# Antibody Fv designs against ferrous iron transport protein A

Target, ferrous iron transport protein A from an Actinomycetota bacterium (residues unprefixed): MDLSGTVKNTEEIEEKTVNPGDNKNISAHDTDKHENLKIIIPLAHTKQGKKYRIENINGGHCMNLRLNSLGIVPGDIVKVIYQGYGGPMTLAVKGAKIALGRGIAHKIEVSEQNF

Starting Fv (heavy chain H: and light chain L:, each numbered sequentially): VH: QVQLVQSGAEVKKPGSSVKVSCKASGYTFNRHDMHWVRQAPGQGLEWIGYIPILPGKAEYNQNFKDKATITADESTNTAYMELSSLRSEDTAFYFCARGEEPDDYWGQGTTVTVSS VL: DIQLTQSPSSLSASVGDRVTMSCKSSQSLILPNLGINLLAWYQQKPGKAPKLLIYWGDSLQSGVPSRFSGSGSGTDFTLTISSLQPEDIATYYCHQQYSPDTFGGGTKLEIK

In silico complex, binder last:
Amino acid sequence: MDLSGTVKNTEEIEEKTVNPGDNKNISAHDTDKHENLKIIIPLAHTKQGKKYRIENINGGHCMNLRLNSLGIVPGDIVKVIYQGYGGPMTLAVKGAKIALGRGIAHKIEVSEQNF
Amino acid sequence: QVQLVQSGAEVKKPGSSVKVSCKASGYTFNRHDMHWVRQAPGQGLEWIGYIPILPGKAEYNQNFKDKATITADESTNTAYMELSSLRSEDTAFYFCARGEEPDDYWGQGTTVTVSS
Amino acid sequence: DIQLTQSPSSLSASVGDRVTMSCKSSQSLILPNLGINLLAWYQQKPGKAPKLLIYWGDSLQSGVPSRFSGSGSGTDFTLTISSLQPEDIATYYCHQQYSPDTFGGGTKLEIK
């Protein structure tokens, strides 16, 4: 597959946190109202040892297909096994460990998984 | 459109310091990293280091740990690189870059000349 | 640190020639599961910022002429220009992002 970048994402979609969801005493039903407050970050900026929900993949058609084939799919949960600042990171995806370079990890948007 | 605009040329005396700025526009600044690269006259490219804008902790080439300080200011969408204790061998062209593969965005470069 | 050794350091060729140049890494640059190489090729003309030609070892950047191609894997990489053009006068650098980032020493290309 030639990934020359002709189908690469050339535009970033800006996401800002509106309100942090820092309400420790909120019941499970009140937690649903925090969906509008979720913080979306690049996978490249995630913390080691935590789980994240994949929100969007901006890698272009061919790279998105490769990632999907490895189980990296919007809506799914992944765990950050190793966060190698300055180098590749490692995810746990359906029991397999997947190494991603920084460029690809910046194209994957995630939200922190509660509890 | 993504743009990286660097501060202007600097002429400095040995032993002084210089701070080069790189103002970013056209994208969400804190979703990316900023790299700094130098090129001495007639020489190759040297990676100085980078800063992931979040969490904002820079990482450096070992050769530059005692020379360079990389910072970022989210409120102005600007990355900075400061060079301390300048010597003549720090005379170079300095670039900022957002080059997370396959991205390829570079500033226009800043000449820093160190002469007595 | 990962060392990148480029050869030759300079190269002279005629318009229309096939040109190759080498980049050798002290360590493998391949990502296991994706099978891509974290190796890029840049073109730089005097006084200009580098321009990305090839990323992931063999992927052609958008807007770069198809006469440019990258090949190799792991530790040995080649940049090829299939039919040299006058505007290809430049210095070419390989670059790796496996950690920490490093550049090769460059190959200076001149036209006879």

Every structure here is a prediction, and every binding outcome is inferred from those structures rather than measured.

## CDR-L1 and the heavy-chain loops

Design 1 makes the mutations H:E101D and L:N33Q, and predicted binding is stronger than for the starting Fv. In CDR-L1, L:N33 rests against I98 and hydrogen-bonds to the A99 backbone. The longer glutamine keeps both contacts while also reaching L70 and the K97 backbone. In CDR-H3, H:D101 grazes I104 as well as G103. The extra reach of L:Q33 is a plausible cause, though the pair is not separated. This becomes the current lead.

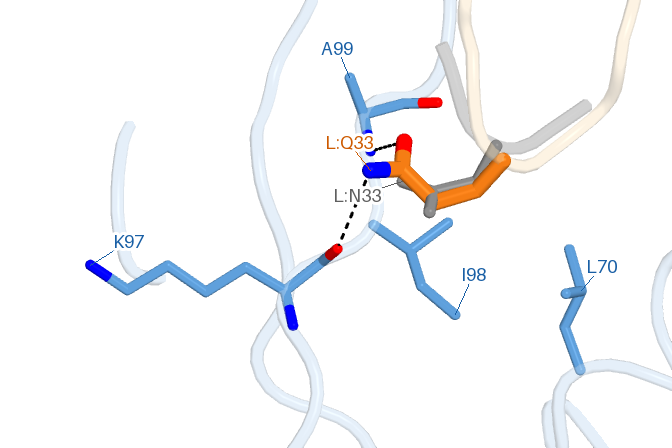
L:N33Q beside L70, K97, I98 and A99, with the old side chain gray, the new one orange and target residues blue. The close-ups each come from a single predicted structure, whose polar contacts are dashed; a bond that most other predictions lack is treated as absent in the text.

Design 2 adds H:P55L and L:L34G to the current lead, for a large predicted loss. L:L34 lies against the hydrophobic L70 and L100, whereas glycine holds no lasting contact. The pose moves, and L:Q33 loses L70 and its bond to K97. In CDR-H2, H:L55 meets Y85 much as proline does, so the missing light-chain leucine is the likelier cause. Neither mutation is kept.

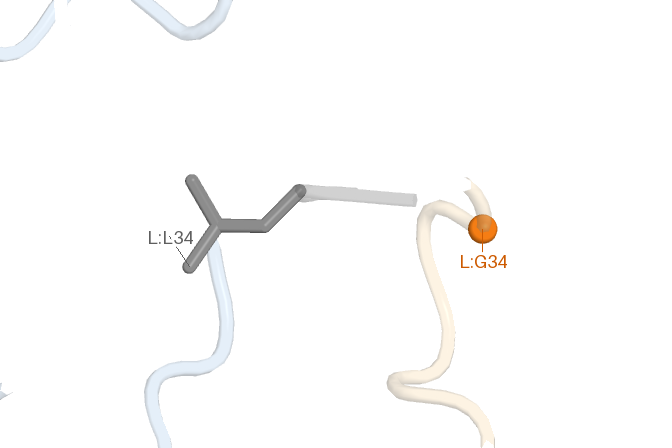
L:L34G, with the earlier binder superimposed on the new pose and no target residue near enough to show.

## CDR-L3 and its light-chain neighbors

Design 3 combines H:P55L, L:Y98I, L:S99R and L:P100N, and is computed to be strongly unfavorable. The ring of L:Y98 sits against P88, a common aromatic–proline pairing, while isoleucine only skims the G86–P88 loop. L:R99, like serine, merely brushes G86. L:N100 gains a backbone bond to G86 and H:L55 adds H45, but the binder shifts and L:Q33 loses its bond to A99. Removing the ring may contribute. The current lead stays.

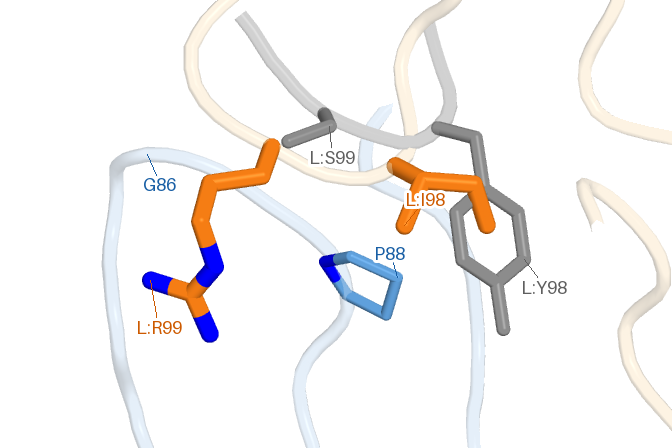
L:Y98I and L:S99R near G86 and P88.

Design 4 carries L:L34G, L:Y55L, L:L60F and L:Y98A. Predicted binding is much weaker, and the set is dropped. The complex cannot be placed reliably, so only the old contacts offer clues. Gone are the side chains that cover L70, L100 and P88, along with the framework hydroxyl of L:Y55, which bonds to the backbone of target L3 and G5. L:L60 only grazes S4. No single cause can be picked out.

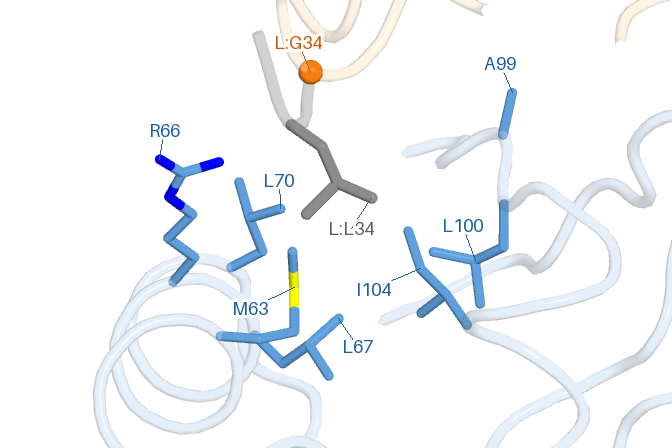
L:L34G, with the variant superimposed on the earlier pose, near M63, R66, L67, L70, A99, L100 and I104.

Design 5, with L:L31K and L:Q97N, gives a large predicted loss and is set aside. Again the pose is too uncertain to read. L:L31 normally nestles among P88, A99 and L100, where a lysine charge would probably be costly to bury. L:Q97 makes only glancing contact with G87 and R102, which makes the leucine the stronger suspect.

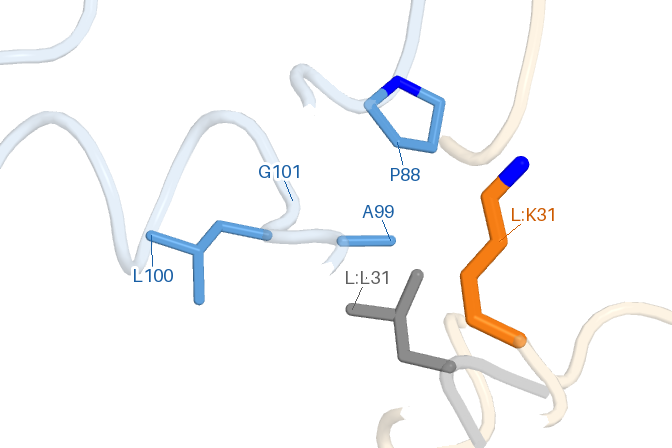
L:L31K, with the variant placed in the earlier pose, beside P88, A99, L100 and G101.

## Polar contacts across both chains

Design 6 introduces H:N30V, H:Y50I, H:P102W and L:Q33I, and predicted binding is weaker. H:Y50 bonds to the G86 backbone and lies against G86 and R102, whereas isoleucine scarcely reaches them. L:I33 keeps L70 and makes a backbone bond to R66, but gives up I98 and has no amide to bond to K97 and A99. H:V30 and H:W102 meet H45 and K107 much as before. The H:D103–K107 and L:D101–R102 salt bridges disappear, although H:D33 forms one with R102. The net loss of polar pairing may explain the result, and the current lead is unchanged.

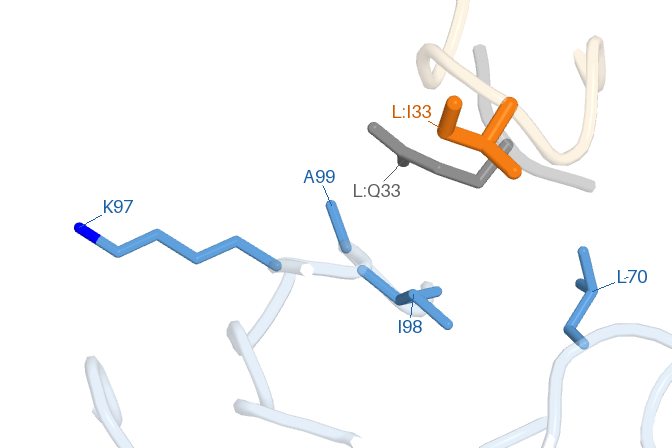
L:Q33I alongside L70, K97, I98 and A99.

Design 7 pairs H:P55K with L:Q97D and is computed to be unfavorable. Locally both look reasonable: H:K55 adds H45 to the Y85 contact, and L:D97 forms a salt bridge with R102. However, the pose changes, breaking the bonds from the H:R31 backbone to H106 and from L:Q33 to A99. Losing proline's constraint on CDR-H2 could be responsible, but that is untested alone. The pair is not carried forward.

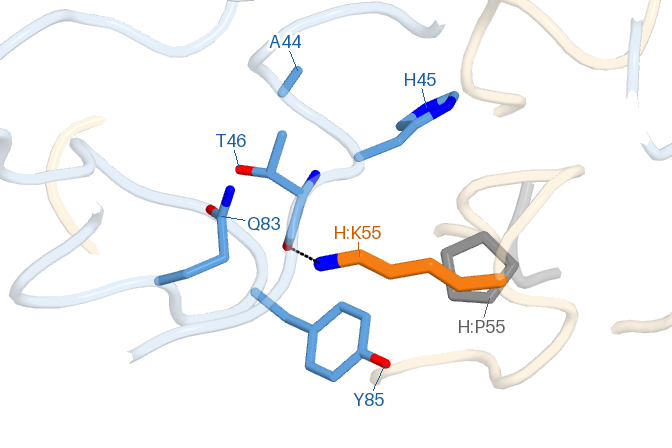
H:P55K near A44, H45, T46, Q83 and Y85.

With H:L54I and L:S59I, design 8 leaves predicted binding about the same. H:I54 leans on H45 in place of the backbone hydrogen bond made by H:L54, and the H:N30 backbone bonds to H45 instead. H:Y50 moves its bond from G86 to Y85. In CDR-L2, L:I59 loses serine's faint contact with target L3. These exchanges appear to cancel, and the current lead stands.

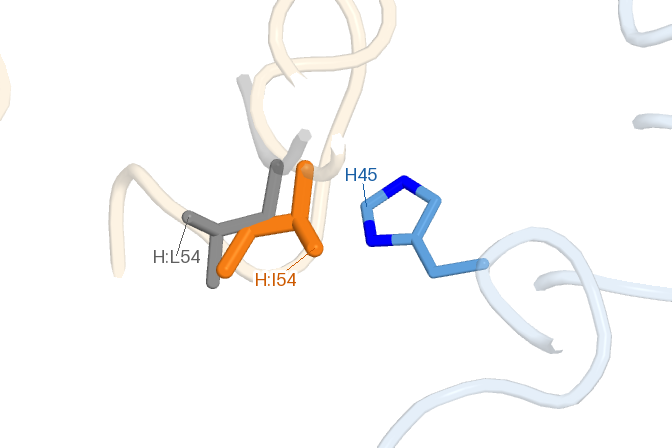
H:L54I next to H45.

Design 9 tries H:D33G and H:E59Q, with no clear predicted change. Glycine gives up the aspartate's hydrogen bonds to H45 and H106. Meanwhile H:Q59 trades glutamate's contact with Y85 for bonds to the G84 and G86 backbone, which an amide can donate and a carboxylate cannot. In the shifted pose, H:N30 bonds to H45, while H:R31 and H:Y50 lose their bonds to H106 and G86. Gains may be masking losses, so H:D33 is not shown to be dispensable. Neither mutation is adopted.

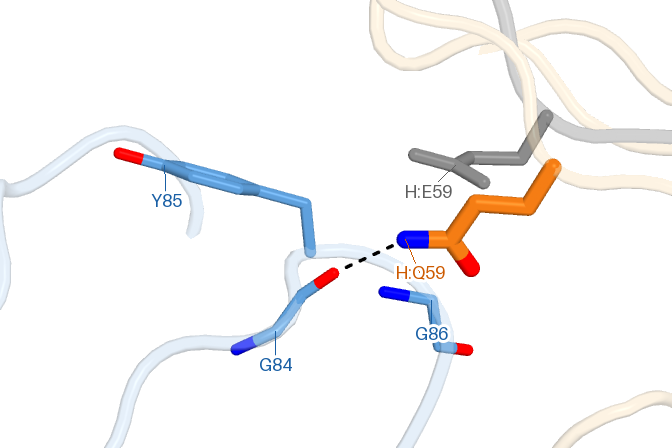
H:E59Q beside G84, Y85 and G86.

## The light chain at P88 and L70

Design 10 makes L:L60F and L:Y98V, and predicted binding is far weaker. L:F60 loses only a marginal contact with S4. L:V98 just skims G86, G87 and P88, and the binder repositions. Isoleucine, alanine and valine at this position all accompany large predicted losses, which suggests that P88 needs the broad tyrosine ring, though each comes with other mutations. The current lead remains.

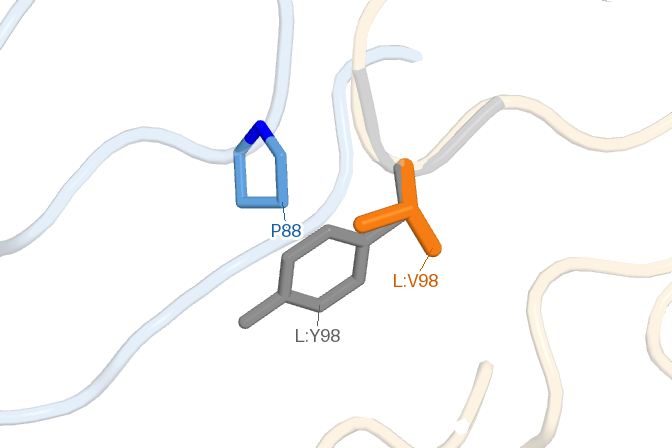
L:Y98V facing P88.

Design 11, L:L34N with L:S59F, is computed to be highly unfavorable and is not kept. L:N34 makes hydrogen bonds involving R66 and the A99 backbone, but no longer covers L70 and L100. Its neighbor L:Q33 comes away from L70 and I98, and H:Y50 loses its G86 bond. L:F59 only brushes C62 and R66. New polar bonds seem a poor substitute for hydrophobic burial here.

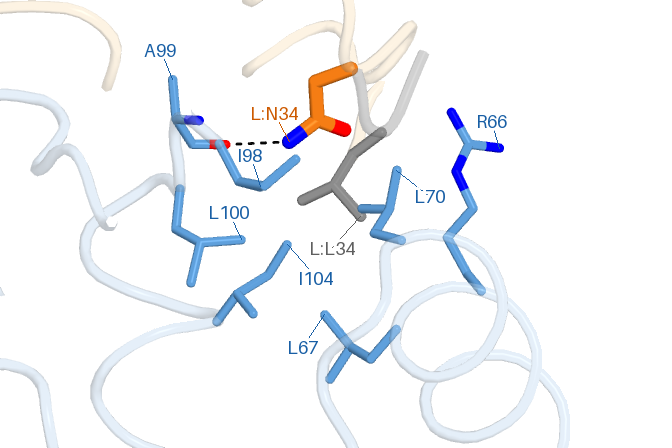
L:L34N among R66, L67, L70, I98, A99, L100 and I104.

## Around H45, and the CDR-L1 tip

Design 12 introduces H:N30H and H:P52H, and the result is a large predicted loss. H:H30 gains a backbone bond to H45, which asparagine only grazes. H:H52 keeps proline's contact with Y85 and both touches and hydrogen-bonds to H45. These richer contacts do not explain the outcome, although proline may matter for the shape of CDR-H2. Both mutations are discarded.

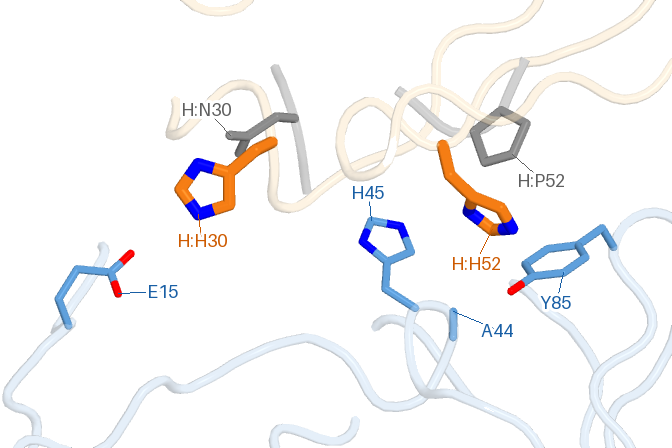
H:P52H and H:N30H near E15, A44, H45 and Y85.

For design 13, L:L34P with L:P100S, predicted binding is much weaker. No dependable pose emerges. L:P100 has only slight contact with G86, whereas L:L34 covers L70 and L100. Proline is nonpolar but short, and it restricts the backbone, so like glycine and asparagine it probably cannot fill the leucine's place. The current lead is retained.

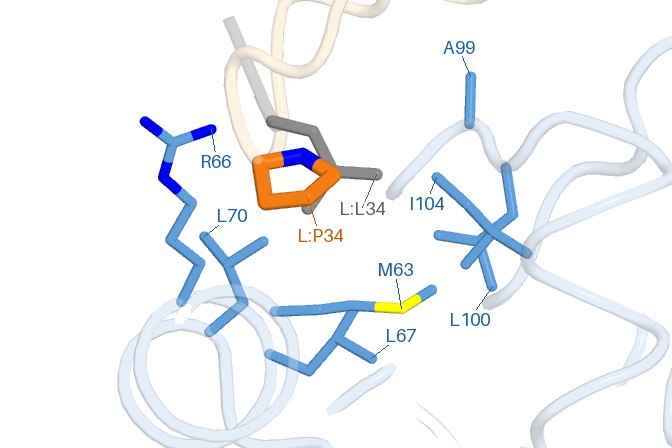
L:L34P near M63, R66, L67, L70, A99, L100 and I104.

## CDR-H1, CDR-H3 and R102

Design 14 makes H:Y27N and H:G99L, for a predicted gain. Neither position has a persistent target contact before or after. The differences appear in CDR-H2, where H:L54 settles against I41 and H45, and H:P55 against H45. The effect is presumably indirect, perhaps because leucine restricts CDR-H3 more than glycine does. This becomes the current lead.

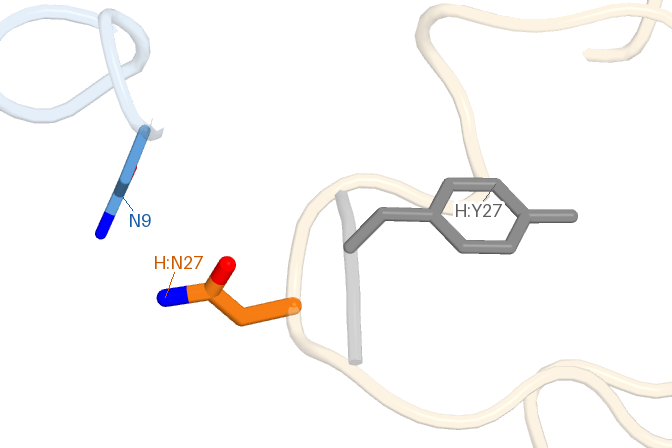
H:Y27N near N9, with the earlier binder superimposed on the new pose.

Design 15 applies H:N27Y, H:N30S, H:P102A and L:Q97D, and is computed to be favorable. L:D97 turns a faint contact with R102 into close packing and a salt bridge. H:Y27 stays off the target, H:S30 still grazes H45, and H:A102 gives up a light touch on K107. As the pose adjusts, the H:L99 backbone bonds to R102 and H:D101 meets G103. H:L54 swaps its packing for a backbone bond to H45, and H:P52 leaves Y85. The salt bridge may help, but it also forms in design 7, a predicted loss, so its value seems to depend on the surrounding mutations. All four are kept.

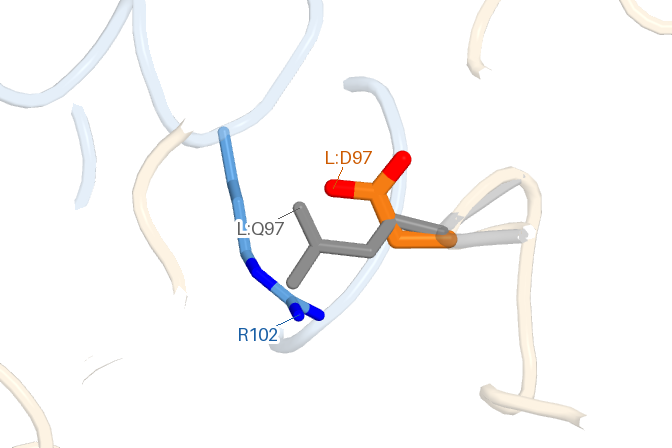
L:Q97D beside R102, with the earlier binder superimposed on the new pose.

## What the predictions favor

Design 15 is the best overall, with a confidently modelled interface and much stronger predicted binding than the start. It carries H:N30S, H:G99L, H:E101D, H:P102A, L:N33Q and L:Q97D.

Its sequence: VH: QVQLVQSGAEVKKPGSSVKVSCKASGYTFSRHDMHWVRQAPGQGLEWIGYIPILPGKAEYNQNFKDKATITADESTNTAYMELSSLRSEDTAFYFCARLEDADDYWGQGTTVTVSS VL: DIQLTQSPSSLSASVGDRVTMSCKSSQSLILPQLGINLLAWYQQKPGKAPKLLIYWGDSLQSGVPSRFSGSGSGTDFTLTISSLQPEDIATYYCHQDYSPDTFGGGTKLEIK

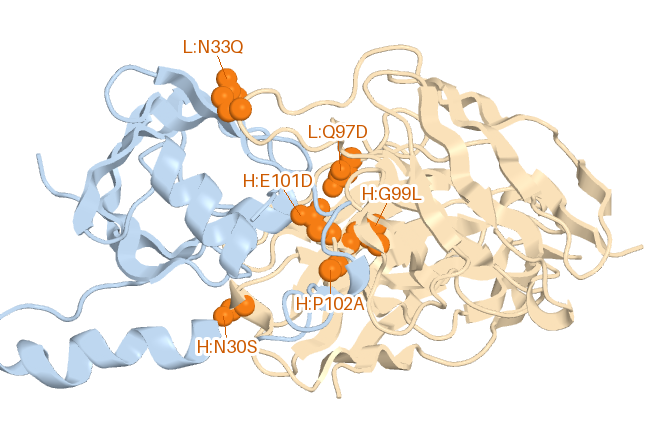
The whole complex, with the target pale blue, the binder pale orange and side chains that differ from the start as orange spheres.

No mutation is tested alone, so these preferences are inferences. The clearest is for hydrophobic cover from the light chain: L:L31 against P88, A99 and L100, L:L34 against L70 and L100, and the L:Y98 ring on P88. L:W56, never varied, covers M63 and I104.

The target's exposed backbone suits hydrogen-bond donors with enough reach, such as L:Q33 at K97 and A99 and H:Y50 at Y85 and G86. Its basic residues pair with acids, R102 with L:D97 and L:D101, and K107 with H:D103. H:R31 pairs with E109, and H:D33 bonds to H45 and H106. The predictions also favor keeping leucine at H:99, which contacts the target through its backbone.

They weigh against small, polar or charged replacements for L:L31 and L:L34, against aliphatic replacements for L:Y98, and more tentatively against removing H:P52 or H:P55. Extra hydrogen bonds do not by themselves bring a predicted gain, especially when they cost hydrophobic packing.